# Antibody Fv design against a pyridoxamine 5'-phosphate oxidase family protein

The target was a pyridoxamine 5'-phosphate oxidase family protein from Puniceicoccales, possibly a single domain of it.

Target sequence: MSKLSEEVLTAVEKTIPMGVATADVQGRPNLVYVSLIKAIDSDTLVVGDCAFSKTKANLAENPVMSALVMNPDTKRAFQIKCRAEEVTEGERFESVAAWAQSLWPNVPLRAAYYLHVEEVFAGAERIA

Starting Fv, numbered sequentially along each chain: VH: QVQLQQPGSELVRPGASVKLSCKASGYYLVIEFIHWVKQRPGQGLEWIGNILIGDGKTNYNEKFKRKATLTVDTSSNTAYMELSSLTSEDSAVYFCTVITGFYWGQGTSVTVSS VL: DVVMTQTPLSLPVSLGDQASISCRSSQSISNYNYKNYLHWYLQKPGQSPKLLIYKVSKRESGVPDRFSGSGSGTDFTLKISRVEAEDLGVYFCSQLLNLRLTFGGGTKLEIK

All structures and binding outcomes here were computed predictions, and none was measured in an assay.

## Round 1: VL Y34D + Y37F

VL Y34 grazed target A97, Q101 and L109, while VL Y37 lay against target E94 and hydrogen-bonded to it. With both replacements introduced, predicted affinity fell below that of the parent sequence, the best design so far. The variant could not be placed reliably. Losing the hydroxyl that bonded to E94 may have contributed, as may the added charge.

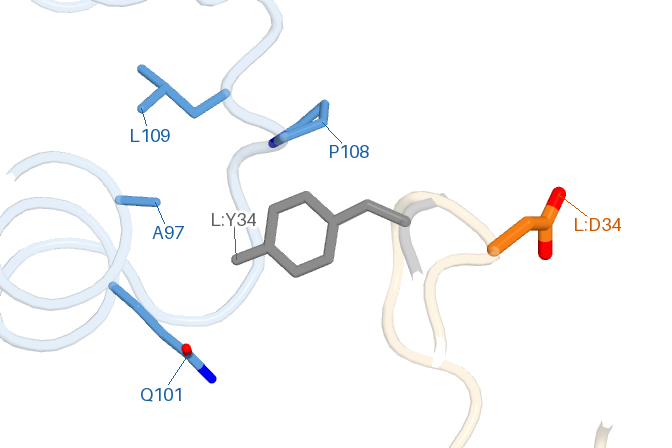
VL Y34D near target A97, Q101, P108 and L109, with the old side chain gray, the new one orange and target residues blue. Throughout, dashed lines are the polar contacts of just the one model drawn; a bond that most other predictions lack is treated as absent in the text.

## Round 2: VH I31L + F102E

VH I31 nestled among target K38, I40, S95, V96 and W99, and VH F102 rested against target E91. The pair yielded a binder predicted to grip less firmly than the parent sequence. Its pose was uncertain. A glutamate beside E91 would invite repulsion, and leucine might fit differently from isoleucine, but the two effects were not separated.

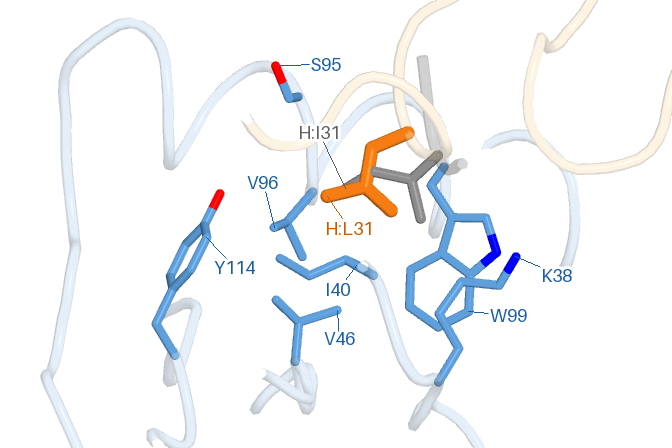
VH I31L among target K38, I40, V46, S95, V96 and W99.

## Round 3: VH T100N + VL L99Y

VH T100 touched target E94, and VL L99 lay on the target helix at A98, Q101 and S102. This variant's computed affinity decreased, and no dependable pose emerged. Tyrosine may have been too bulky for the leucine's place, though the asparagine could also have been responsible.

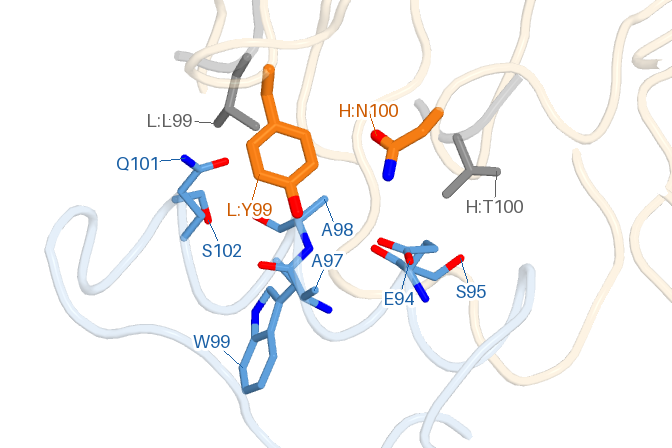
VL L99Y and VH T100N laid onto the earlier design's pose, near target E94, A98, Q101 and S102.

## Round 4: VL S30L + Y32G

VL S30 had no lasting contact with the target, whereas VL Y32 leaned on target loop residue N106. With the pair introduced, modelled affinity fell. The binding geometry was unresolved, leaving the cause open between a lost aromatic contact and a changed CDR-L1 shape.

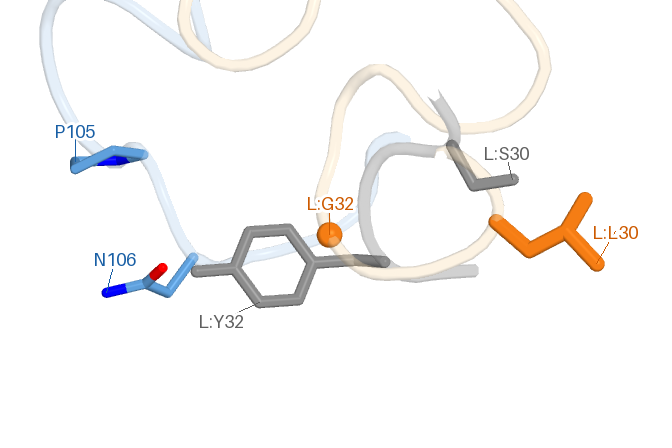
VL Y32G and S30L beside target P105 and N106.

## Round 5: VH E32M + VL Y34G

VH E32 hydrogen-bonded to target S95 but sat near the like charge of target E91. VL Y34 only brushed target A97, Q101 and L109. These replacements gave a binder expected to grip more firmly, and it became the parent sequence.

Neither new residue engaged the target consistently, and VH Y28 lost contact with target T44. Relief of repulsion from E91 plausibly outweighed the lost hydrogen bond, although neither replacement was tested alone.

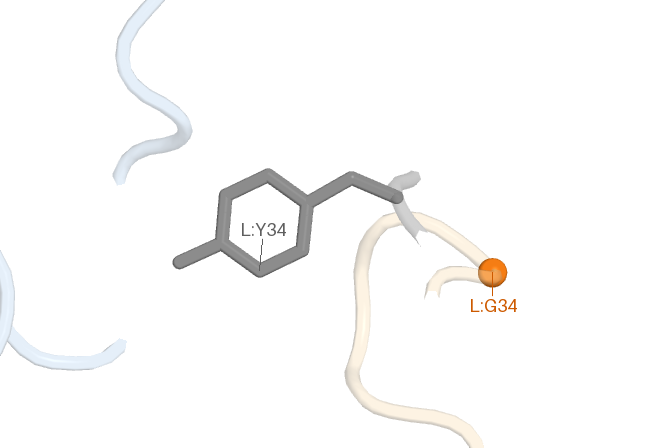
VL Y34G, with the old binder laid onto the new pose and no target residue close enough to draw.

## Round 6: VH V30A

VH V30, in CDR-H1, rested on target strand residues K38 and I40. The V30A variant's predicted affinity was roughly maintained, and the parent sequence was kept. Alanine gave up that packing but formed a backbone hydrogen bond to K38, which may have compensated.

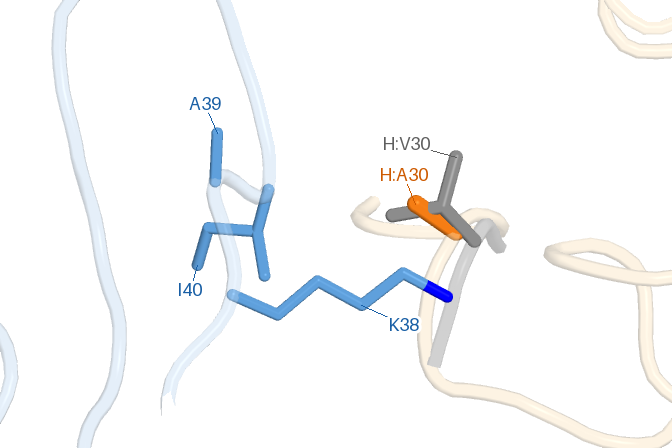
VH V30A beside target K38, A39 and I40.

## Round 7: VL L96T

VL L96, in CDR-L3, made no sustained contact with the target. With L96T introduced, computed affinity rose, and the replacement was carried forward.

Threonine also stayed off the target, but contacts shifted elsewhere. VH Y28 regained target T44, VH F102 reached target G90, and VL Y54 gained a hydrogen bond to the G90 backbone. Meanwhile VL Y37 let go of target E94, and VL K55 stopped packing against it. The smaller, polar residue probably acted indirectly, by changing how the Fv was seated.

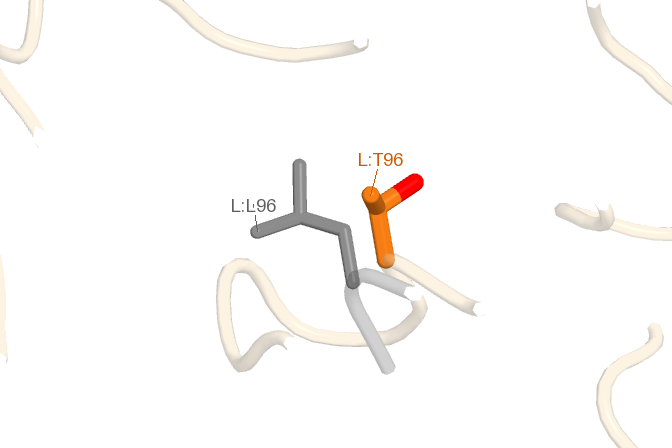
VL L96T, with no target residue close enough to draw.

## Round 8: VH I31T + VL N98D

VH I31 occupied the largely hydrophobic patch at target K38, I40, S95, V96 and W99, and VL N98 hydrogen-bonded to target Q101. The pair yielded a binder predicted to grip far less firmly than the parent sequence. No trustworthy pose was found. Threonine would cover the patch poorly, and aspartate cannot donate a side-chain hydrogen bond as asparagine can, so either might have been costly.

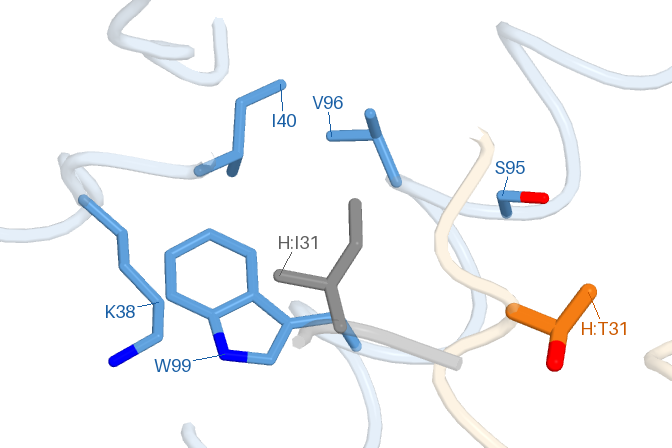
VH I31T laid onto the earlier design's pose, among target K38, I40, S95, V96 and W99.

## Round 9: VH I99T + VL Y32G

VH I99 touched target E94 and A98, while VL Y32 lay against target N106 and P108. The variant's modelled affinity was about the same, and the parent sequence stayed. Both new residues lost hold of the target, and the bond from VL N98 to target Q101 disappeared, while VL K55 packed against E94 again. The lost contacts were apparently dispensable or offset.

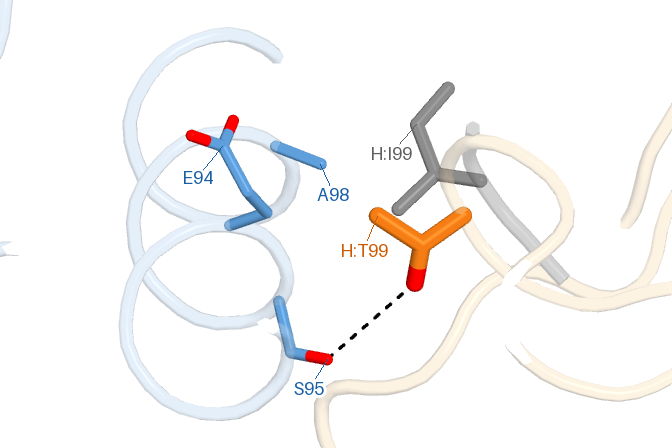
VH I99T near target E94, S95 and A98.

## Round 10: VL L99N

VL L99 covered target A98, Q101 and S102. With L99N introduced, predicted affinity fell. Asparagine only skimmed A98 and Q101, and VH Y28 slipped off target T44. A polar amide probably could not reproduce leucine's close nonpolar fit against the helix.

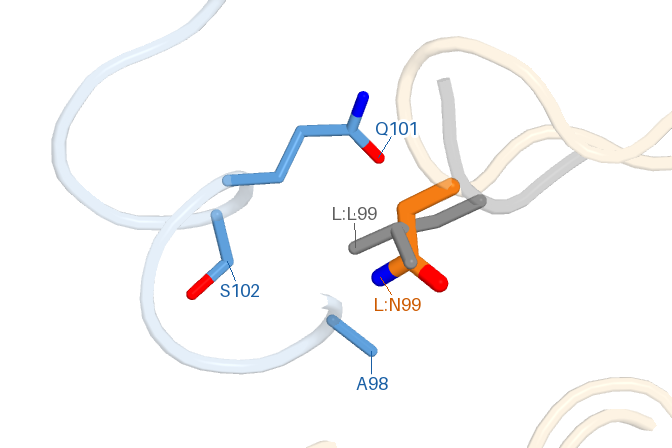
VL L99N facing target A98, Q101 and S102.

## Round 11: VL Y32G + K58N

VL Y32 contacted target N106 and P108, and VL K58, in CDR-L2, formed a salt bridge with target E89. Together the replacements gave a binder expected to grip less firmly than the parent sequence. Neither position retained its contacts, though VL K55 gained packing against target E94. Since Y32G had been tolerated in round 9, the broken salt bridge was the likelier cause.

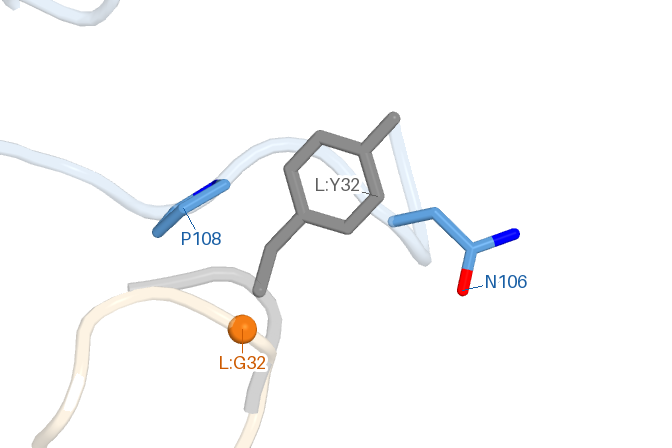
VL Y32G beside target N106 and P108.

## Round 12: VH K57G

VH K57, in CDR-H2, hydrogen-bonded to the backbone of target S102, near the end of the helix. The K57G variant's computed affinity decreased sharply. Glycine offered no substitute contact, and VH Y28 lost target T44. Lysine's positive charge may have suited the backbone carbonyls exposed at the helix end, and glycine may also have loosened the loop.

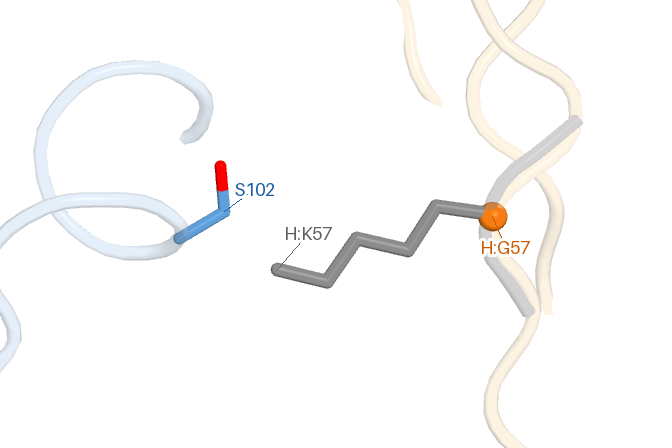
VH K57G near target S102.

## Round 13: VL L99F

In the parent sequence, VL L99 spanned target A98, Q101 and S102. With L99F introduced, modelled affinity fell. Phenylalanine kept only A98, and neighbouring VL N98 lost its hydrogen bond to Q101. Taken with the asparagine and tyrosine variants, this suggested that the site needed leucine's shape as well as its hydrophobicity.

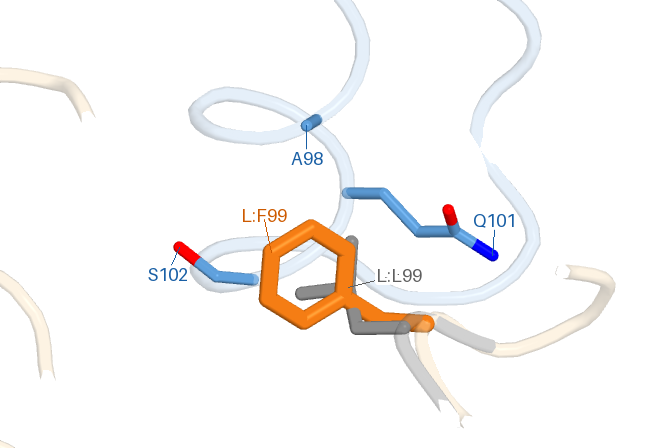
VL L99F facing target A98, Q101 and S102.

## Round 14: VH Y28W + VL Y32G

VH Y28 lay across target strand residues I40, T44 and Y114, and VL Y32 touched target N106 and P108. The pair yielded a binder predicted to grip less firmly than the parent sequence. Neither new residue settled on the target, and VH V30 lost target K38. The larger indole probably did not fit the tyrosine's site, although Y32G accompanied it.

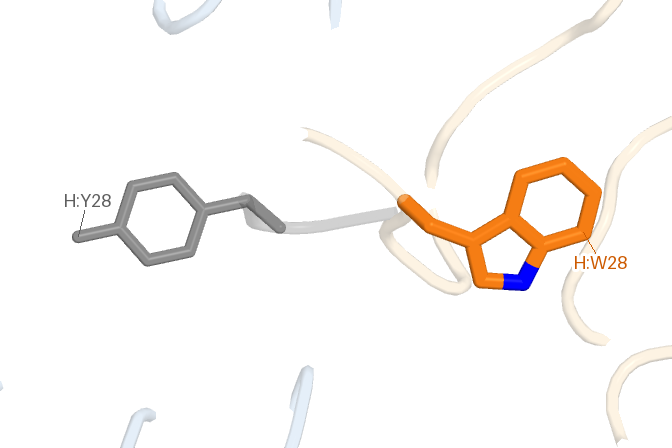
VH Y28W, with the old binder laid onto the new pose and no target residue close enough to draw.

## Round 15: VH Y28F

This replacement removed only the hydroxyl from VH Y28, whose side chain met target I40, T44 and Y114. The variant's predicted affinity decreased. Phenylalanine kept I40 and Y114 and reached target R92, but lost T44. The site seemed to prefer both tyrosine's size and its polar tip, although no specific hydrogen bond accounted for this.

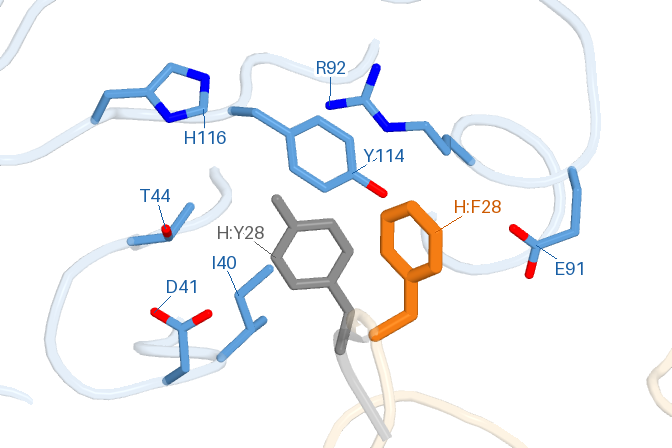
VH Y28F among target I40, T44, R92 and Y114.

## Round 16: VH V30A + I34M

VH V30 sat against target K38 and I40, while VH I34 had no persistent target contact. With both replacements introduced, computed affinity rose greatly, and the variant became the parent sequence.

Alanine retained I40, and methionine stayed off the target. VH I31 additionally reached target V46, and VL Y54 and K55 closed against target E94. V30A alone had been neutral on an earlier parent sequence, which pointed to I34M or the combination. Methionine may have repacked the base of CDR-H1 and improved the loop's fit.

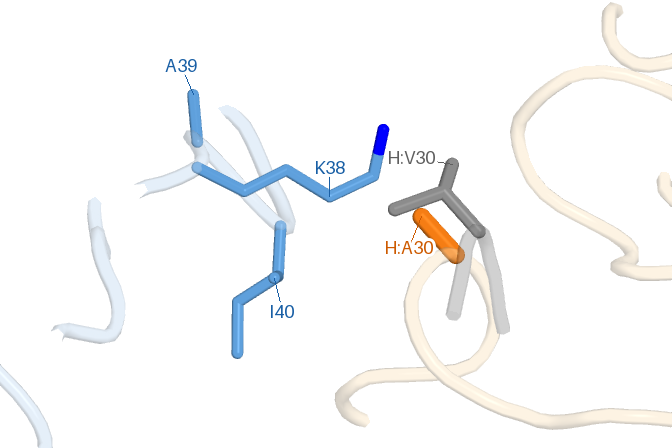
VH V30A next to target K38, A39 and I40.

## Round 17: VL Y32G

VL Y32 now touched only target N106. Y32G yielded a binder expected to grip about as firmly as the parent sequence, which was retained. Glycine lost N106 and VH Y28 lost target D41, but VL N98 and L99 gained backbone hydrogen bonds to target Q101. The tyrosine thus seemed dispensable, which supported attributing the losses in rounds 4, 11 and 14 to its partner replacements, though the parent sequences differed.

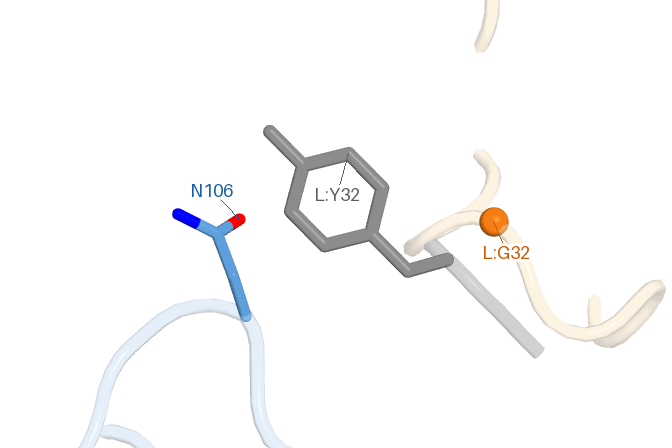
VL Y32G near target N106.

## The best design and what the target wants

The best design came from round 16 and carried VH V30A + E32M + I34M and VL Y34G + L96T. It was predicted to bind far better than the starting Fv, with a confidently modelled interface.

Final sequence: VH: QVQLQQPGSELVRPGASVKLSCKASGYYLAIMFMHWVKQRPGQGLEWIGNILIGDGKTNYNEKFKRKATLTVDTSSNTAYMELSSLTSEDSAVYFCTVITGFYWGQGTSVTVSS VL: DVVMTQTPLSLPVSLGDQASISCRSSQSISNYNGKNYLHWYLQKPGQSPKLLIYKVSKRESGVPDRFSGSGSGTDFTLKISRVEAEDLGVYFCSQTLNLRLTFGGGTKLEIK

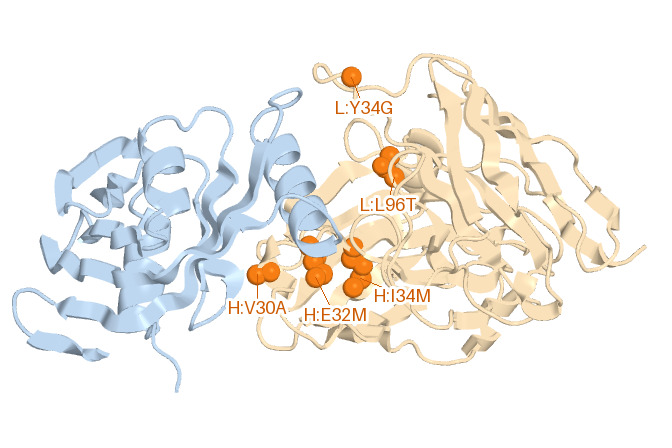
The whole final complex, with the target pale blue, the binder pale orange and side chains differing from the start as orange spheres.

The predictions favored tyrosine at VH 28, over target I40, T44 and Y114, and leucine at VL 99, against target A98 and S102. Isoleucine at VH 31 filled the patch around target I40, V46, V96 and W99, though it was only ever replaced as part of a pair. Alanine sufficed at VH 30.

The target's acidic stretch appeared to want positive or neutral partners. VL K58 paired with target E89 and VL K55 with target E94, while VH F102, VH Y103 and VL Y54 covered target G90, E91 and E94. VL E60 remained near E91, an untested possible repulsion. Lysine was strongly favored over glycine at VH 57, even though its bond to target S102 was not evident in the final model.

The predictions argued against acidic residues near target E91, other aromatics at VH 28, and polar or aromatic side chains at VL 99. Among the retained replacements, only VH A30 consistently touched the target, so the favored route was to preserve the main contacts, remove charge conflict and adjust the residues supporting the loops.